# Fitting a nanobody to a site of rings and charges

A binding site that mixes greasy and charged groups poses two problems at once. Its nonpolar surfaces need a closely fitting cover, while any charge that loses its water needs new polar partners. The target here, a lipocalin-like domain-containing protein from Ignavibacteria, presents such a mixture, with aromatic side chains on its strands, prolines in its loops and an arginine nearby.

The binder is a nanobody of 115 residues. Every structure here is computed, and every statement about binding is inferred from those models rather than measured.

Target sequence: MNCFNSYFFLFLIFIAGNITAQSESSFNANFDLSRVEGVWIIDLRPTPDSEPYLKEFVIENIEGNSFSGIFYDTDFENGSFNLSWDKLYFAFTTKDASNTYFHSGYVEEEIMYGISFSPERSFTAPWRGKKND

Starting nanobody: QVQLQESGGGLVQAGGSLRLSCAVSGISVNVLNLYWYRQAPGKQRELVAIINIYGIIKYADSAKGRFTISRDNTKNTVYLQMDNLKPEDTAVYYCNAAIFMPDYWGQGTQVTVSS

Co-folded model of the target and the binder:
Amino acid sequence: MNCFNSYFFLFLIFIAGNITAQSESSFNANFDLSRVEGVWIIDLRPTPDSEPYLKEFVIENIEGNSFSGIFYDTDFENGSFNLSWDKLYFAFTTKDASNTYFHSGYVEEEIMYGISFSPERSFTAPWRGKKND
Amino acid sequence: QVQLQESGGGLVQAGGSLRLSCAVSGISVNVLNLYWYRQAPGKQRELVAIINIYGIIKYADSAKGRFTISRDNTKNTVYLQMDNLKPEDTAVYYCNAAIFMPDYWGQGTQVTVSS
Repeated sequence: MNCFNSYFFLFLIFIAGNITAQSESSFNANFDLSRVEGVWIIDLRPTPDSEPYLKEFVIENIEGNSFSGIFYDTDFENGSFNLSWDKLYFAFTTKDASNTYFHSGYVEEEIMYGISFSPERSFTAPWRGKKND
Repeated sequence: QVQLQESGGGLVQAGGSLRLSCAVSGISVNVLNLYWYRQAPGKQRELVAIINIYGIIKYADSAKGRFTISRDNTKNTVYLQMDNLKPEDTAVYYCNAAIFMPDYWGQGTQVTVSS
């Protein structure tokens, strides 16, 4: 029912102008989750001008909208997809001994866009990824 | 490869001062987010101070106004200046460095504050 948010419809109408491609059915794209499952190479560089800092984001055990995997060598089991929009959105958390990290993002045109957040560490980091192979 | 070594801990009377040092080797401190943590016996490890890659500094409430984090890029070292020390500051102090998530930890240095 998120597709009926009045703010969202008003935004599309104002921006689109004479564009009529925006319909209720266009929000519910079919996603091939088998193409999402597997190893993504993510670039976690500390600044835009830094050298690449490549790590793995493994998406596995997809069941319905849930998934588990490995992010930065850390196992997680609480992954969640939202399949109701025009992009594949995801969110999950990881933990170390002292902190919880919140990760979210989406996949668009075979590129993964993520952001990671730890409020206790004052840490916010955007990152990008591509499917390995 | 990458190593963090703390020094400067010891025994000090309440009201005194200590400066902790964390020497970093194998990577430049200017690409790291840098942290001081402490752990008292029987307690969870807690964050004390942050200096991130952009130079933004934050402190835990217990440290504000008494502790100062800094870094020296030429010595590749991060510091924690601790003033007006109290017995409740007694703990093992750990240096931590991260490119993204906490990658590197020191072994810790003991700080003991006597009354």

Numbering runs sequentially along each chain and follows no antibody scheme. Each trial makes one or more replacements in the working design, the best nanobody so far, and is compared with it.

## Polar contacts and neighbouring loop residues

Trial 1 is K58R+D103E. The binder's Lys58, in CDR2, hydrogen-bonds to and rests against target Ser122, while its Asp103, in CDR3, hydrogen-bonds to target Tyr53 and Tyr72. The pair is predicted to be tolerated, with no real gain, so the working design stays. Glu103 keeps both hydrogen bonds, but Arg58 only grazes Ser122. Preserving the charges may be enough here, and the bond to Ser122 appears dispensable.

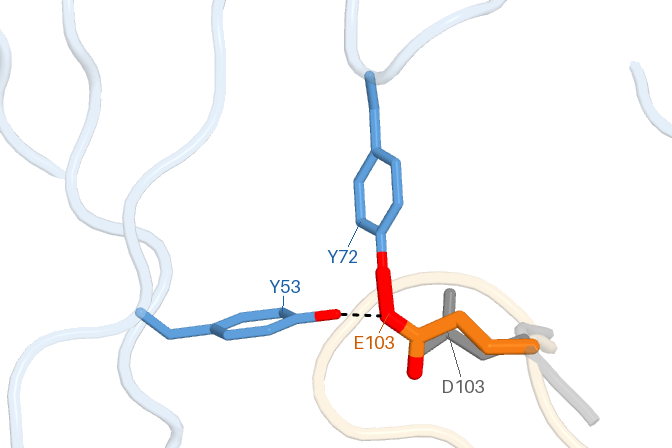
D103E beside target Tyr53 and Tyr72, with the old side chain in gray, the new one in orange and target residues in blue. Each close-up shows one of several predicted models, with close polar atoms joined by dashes; some don't hold up in repeat predictions, and the text doesn't count them.

Trial 2, I99R, changes a CDR3 isoleucine that lies against target Pro46 and Tyr53. Predicted affinity falls. Arg99 still meets Tyr53 but leaves Pro46, and target Arg121 loses its hydrogen bond from binder Tyr35 and its contact with binder Ile50. A long, charged side chain probably suits this nonpolar spot less well and shifts the wider fit.

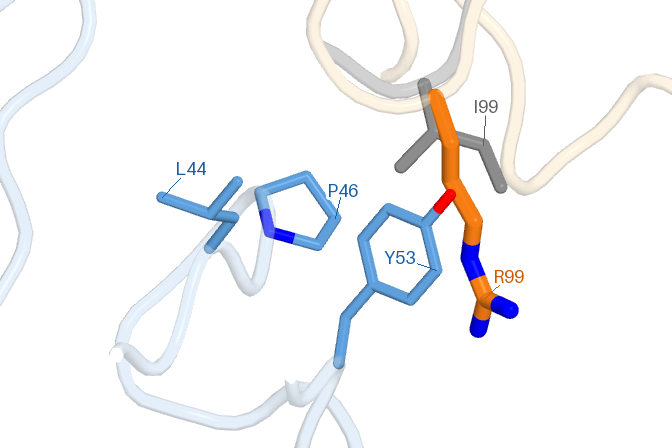
I99R with target Leu44, Pro46 and Tyr53.

In trial 3, Y35L replaces the CDR1 tyrosine that both leans on and hydrogen-bonds to target Arg121. This is predicted to be severely damaging. The model cannot place the nanobody reliably, so there are no new contacts to read. Leucine lacks both the flat ring and the hydroxyl, either of which could matter beside an arginine.

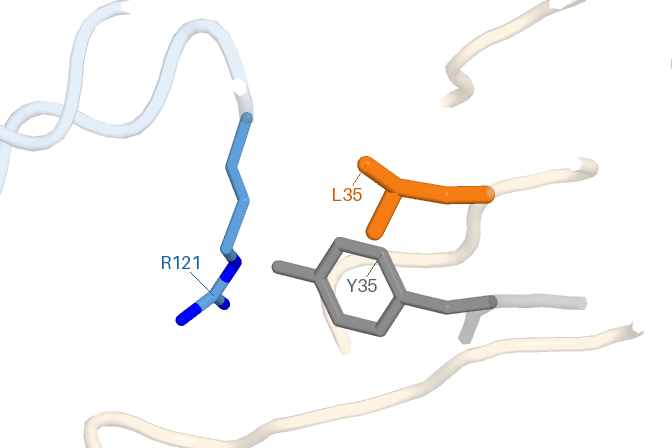
Y35L beside target Arg121.

Trial 4 combines L34M+A98L. The binder's Leu34, in CDR1, has no consistent target contact, and its Ala98, in CDR3, just brushes target Arg121. Predicted affinity is essentially unchanged, and neither replacement is kept. Met34 stays out of the interface, while Leu98 reaches target Phe123. That gain may be offset elsewhere, since binder Tyr35 loses its hydrogen bond to Arg121 and binder Met101 leaves target Tyr72.

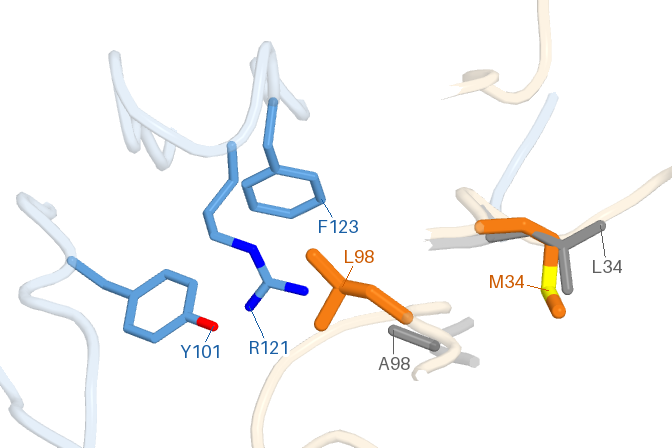
L34M+A98L with target Tyr101, Arg121 and Phe123.

## CDR3 and the aromatic patch

Trial 5 is I99M+F100V. Binder Ile99 covers target Pro46 and Tyr53, and its neighbour Phe100 nestles among target Leu44, Phe71, Tyr72, Ser116, Phe123, Ala125 and Trp127. Together the replacements lower predicted affinity. Met99 preserves the isoleucine's contacts, whereas Val100 retains only Leu44 and Tyr72, and binder Ile50 slips off target Arg121. An underfilled pocket is the likely explanation, although this trial cannot separate the two replacements.

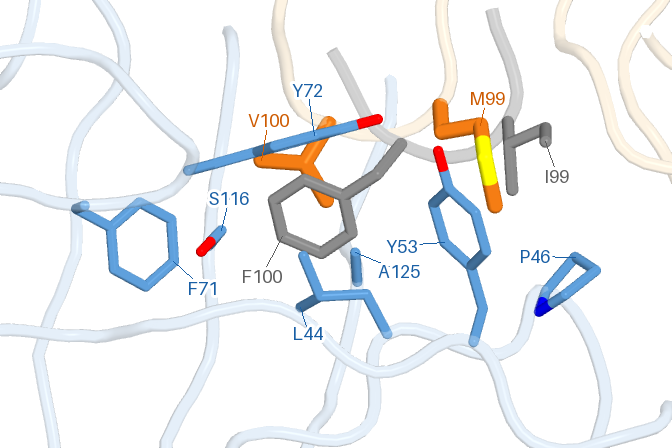
I99M+F100V with target Leu44, Pro46, Tyr53, Phe71, Tyr72, Ser116 and Ala125.

Trial 6 makes F100I alone, exchanging the ring in that largely nonpolar pocket for a branched hydrocarbon. The replacement is predicted to be damaging, and no dependable binding arrangement emerges. Because isoleucine is also strongly hydrophobic, the result suggests that the pocket cares about shape and reach as well as greasiness.

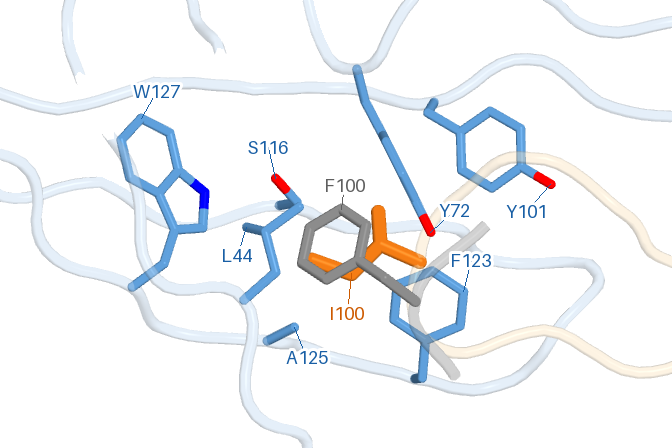
F100I with target Leu44, Tyr72, Tyr101, Ser116, Phe123, Ala125 and Trp127.

In trial 7, A98Y+I99W puts aromatic rings at adjacent CDR3 positions, where alanine skims target Arg121 and isoleucine meets target Pro46 and Tyr53. Predicted affinity falls steeply. The placement of the nanobody becomes uncertain, so crowding is only a guess, and either ring or both could be responsible.

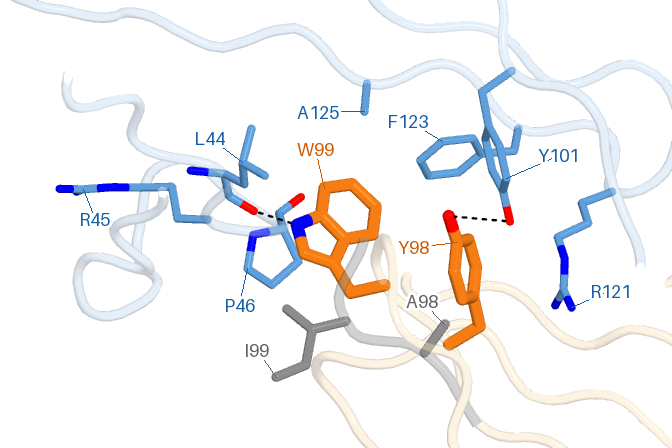
A98Y+I99W with target Leu44, Arg45, Pro46, Tyr101, Arg121, Phe123 and Ala125.

Trial 8, F100T, swaps the phenylalanine lying among target Phe71, Tyr72, Phe123 and Trp127 for a small polar residue. The result is a drop in predicted affinity. Thr100 touches target Leu44 and hydrogen-bonds to its backbone, but loses the rest of the pocket. Binder Asn52 gains a hydrogen bond to the backbone of target Ser122, while binder Ile53 leaves target Pro46. The new bonds apparently cannot repay the lost nonpolar contact.

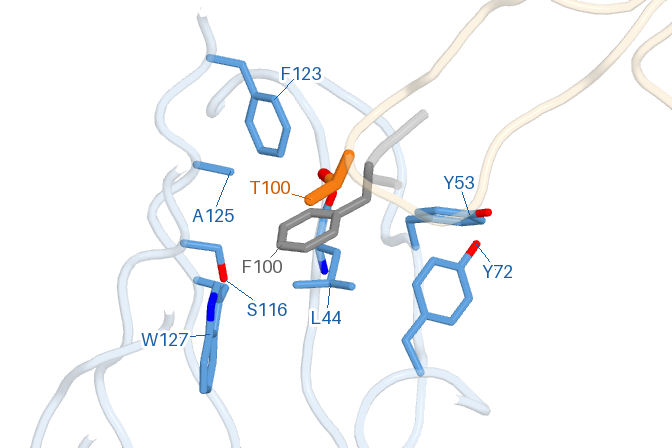
F100T with target Leu44, Tyr53, Tyr72, Ser116, Phe123, Ala125 and Trp127.

## The loops around target Arg121 and Phe123

Trial 9 is N33Q+Y54F. The binder's Asn33, in CDR1, lightly touches target Phe123, and its Tyr54, in CDR2, makes glancing contact with target Pro46 and Thr47. Predicted affinity rises, and the pair enters the working design. Gln33 hydrogen-bonds to the backbone of target Arg121, plausibly because it is one carbon longer, while Phe54 has no consistent partner. Binder Phe100 adds target Tyr53 to its contacts, and binder Ile53 loses target Pro46. The new hydrogen bond is an attractive explanation, but the credit belongs to the pair.

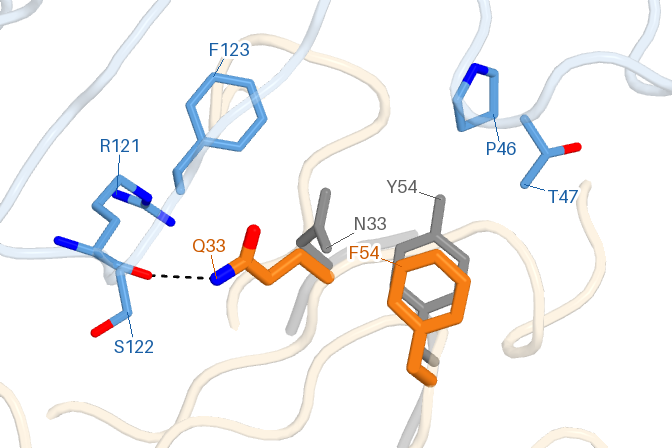
N33Q+Y54F with target Pro46, Thr47, Arg121, Ser122 and Phe123.

Trial 10, F100A+D103Q, changes both the ring in the aromatic pocket and the binder aspartate that now touches and hydrogen-bonds to target Tyr72. The combination is predicted to be highly damaging, and the model settles on no trustworthy complex. Alanine would leave the pocket mostly empty and glutamine removes a negative charge, but their shares of the loss are unknown.

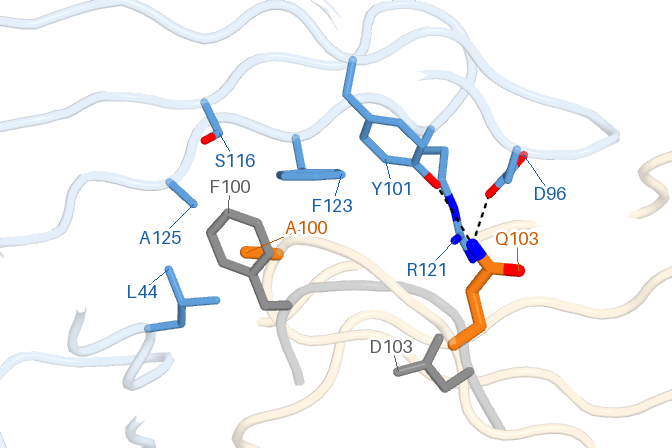
F100A+D103Q with target Leu44, Asp96, Tyr101, Ser116, Arg121, Phe123 and Ala125.

Trial 11 pairs Y35W+F100R, replacing the binder tyrosine bonded to target Arg121 and the binder phenylalanine in the pocket. Predicted affinity drops sharply, with no reliable docked structure to inspect. Tryptophan is bulkier than tyrosine and lacks its hydroxyl, and arginine would bring charge into nonpolar surroundings. Either could account for the result.

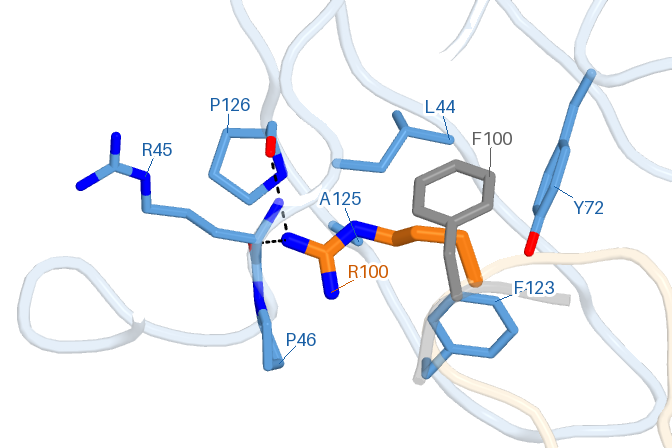
F100R with target Leu44, Arg45, Pro46, Tyr72, Phe123, Ala125 and Pro126.

## The flanks of CDR3

In trial 12, P102K replaces a CDR3 proline that now only grazes target Asp96, Asn99, Tyr101 and Arg121. The replacement is predicted to be advantageous and is carried forward. Lys102 lies against target Tyr72, and the interface rearranges around it. Binder Tyr35 redirects its hydrogen bond to the backbone of Arg121, binder Met101 gains target Phe71, and binder Ile53 regains target Pro46. Meanwhile binder Ile50 lets go of Arg121 and binder Ile99 leaves Pro46. Removing proline's backbone constraint may let the loop settle better, with lysine's hydrocarbon stem providing a surface for the tyrosine ring.

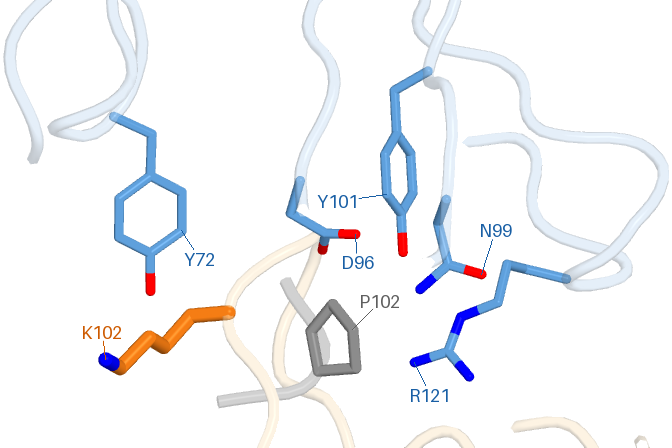
P102K with target Tyr72, Asp96, Asn99, Tyr101 and Arg121.

Trial 13 is D103S. In the current working design, binder Asp103 forms a salt bridge with target Arg121 but also sits near the like charge of target Asp96. A large fall in predicted affinity follows. Ser103 merely brushes Asp96, and Arg121 loses the salt bridge, its contact with binder Tyr35, and its hydrogen bonds from both Tyr35 and binder Tyr37. Binder Lys102 gains hydrogen bonds to target Thr74 and the Tyr72 backbone, and binder Met101 reaches Thr74. The salt bridge seems to organize the arginine's partners, a role worth more than these gains or relief from repulsion.

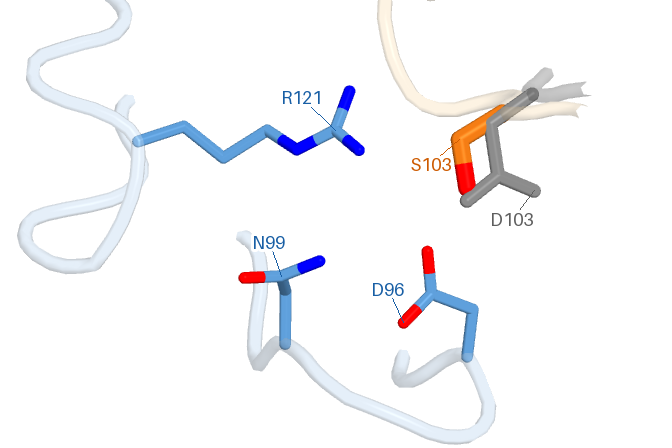
D103S with target Asp96, Asn99 and Arg121.

Trial 14 makes A98Y by itself, at the binder alanine that just reaches target Arg121. Predicted affinity falls a long way, and the nanobody's position is again unresolved. Tyrosine alone is therefore enough to do harm in this design. Since leucine was tolerated here alongside L34M, the position may have some room, though not for a long, rigid ring.

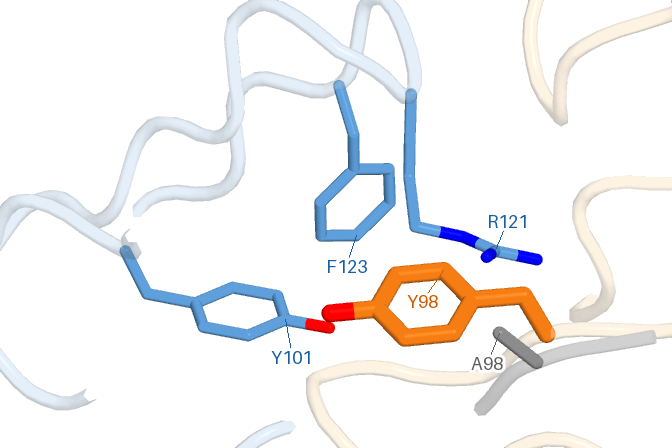
A98Y with target Tyr101, Arg121 and Phe123.

## The CDR2 side of the interface

Trial 15, I50D, changes a CDR2 isoleucine in faint contact with target Glu120, Arg121 and Ser122. It is predicted to be very damaging. Asp50 finds no steady partner, and binder Tyr37 loses its hydrogen bond to Arg121, although binder Met101 gains target Thr74. A nearby arginine does not guarantee a salt bridge, and the carboxylate may instead lose water without compensation or be repelled by Glu120.

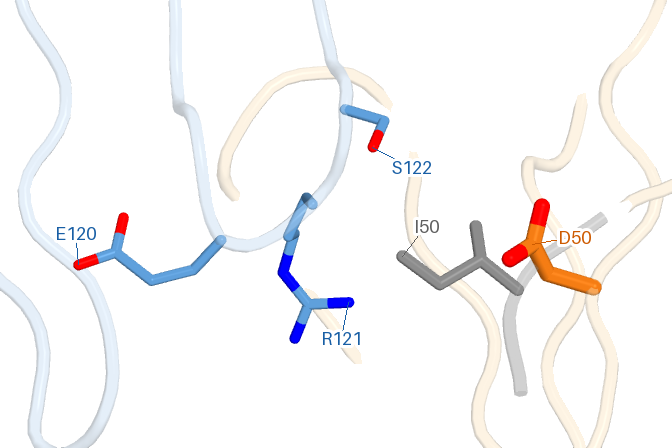
I50D with target Glu120, Arg121 and Ser122.

In trial 16, I53V removes one carbon from the CDR2 side chain resting on target Pro46. Predicted affinity rises, making this the working design. Val53 now meets target Thr47, and the neighbouring binder Phe54 reaches target Pro48. The shorter side chain probably lets CDR2 fit more closely along this loop.

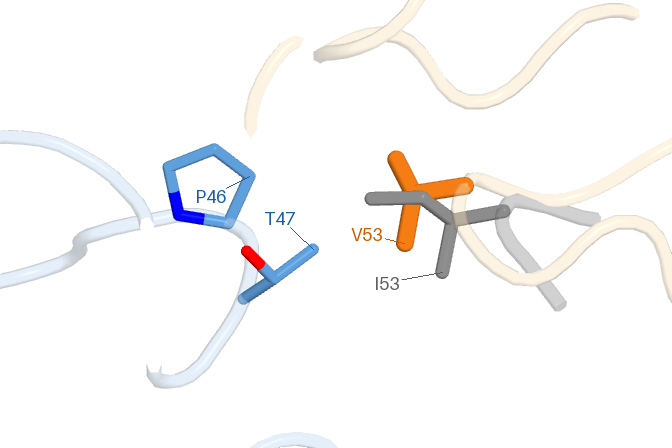
I53V with target Pro46 and Thr47.

## The whole interface

The best design carries N33Q+I53V+Y54F+P102K. Its predicted affinity is far above that of the starting nanobody, and its interface is modelled with confidence.

Final nanobody: QVQLQESGGGLVQAGGSLRLSCAVSGISVNVLQLYWYRQAPGKQRELVAIINVFGIIKYADSAKGRFTISRDNTKNTVYLQMDNLKPEDTAVYYCNAAIFMKDYWGQGTQVTVSS

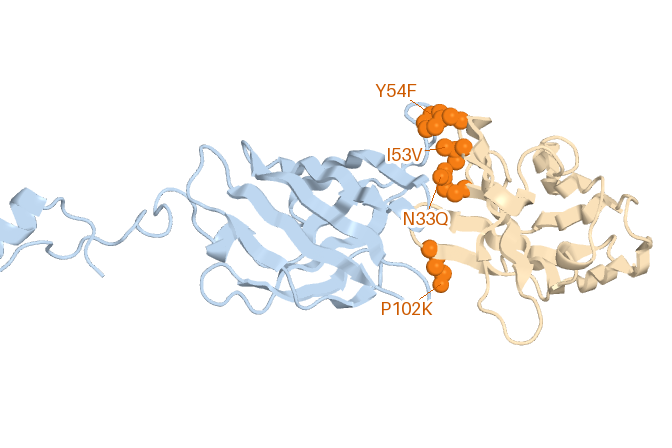
The final complex, with the target in pale blue, the binder in pale orange and the side chains that differ from the start as orange spheres.

The predictions favor a binder built around two anchors. One is phenylalanine at binder position 100, filling the pocket lined by target Leu44, Phe71, Tyr72, Phe123, Ala125 and Trp127, with binder Ile99 and Met101 covering nearby rings. The other is a polar cradle for target Arg121, made of hydrogen bonds from binder Tyr35, Tyr37 and Asn96 and a salt bridge from binder Asp103. Glutamate also appears acceptable at 103, though it was tried only in the starting design, together with K58R.

Around these anchors, the models prefer lysine to proline at binder position 102, against target Tyr72. They also favor valine at 53 and the pairing of Gln33 with Phe54. In the final model, Val53 and Phe54 lie along target Thr47 and Pro48, and Gln33 touches target Phe123.

The predictions argue against small or branched substitutes for binder Phe100, leucine in place of Tyr35, and loss of the negative charge at 103. They also disfavor tyrosine at 98, arginine at 99 and aspartate at 50. At this site, extra hydrogen bonds at the edges are not expected to make up for weakening either anchor.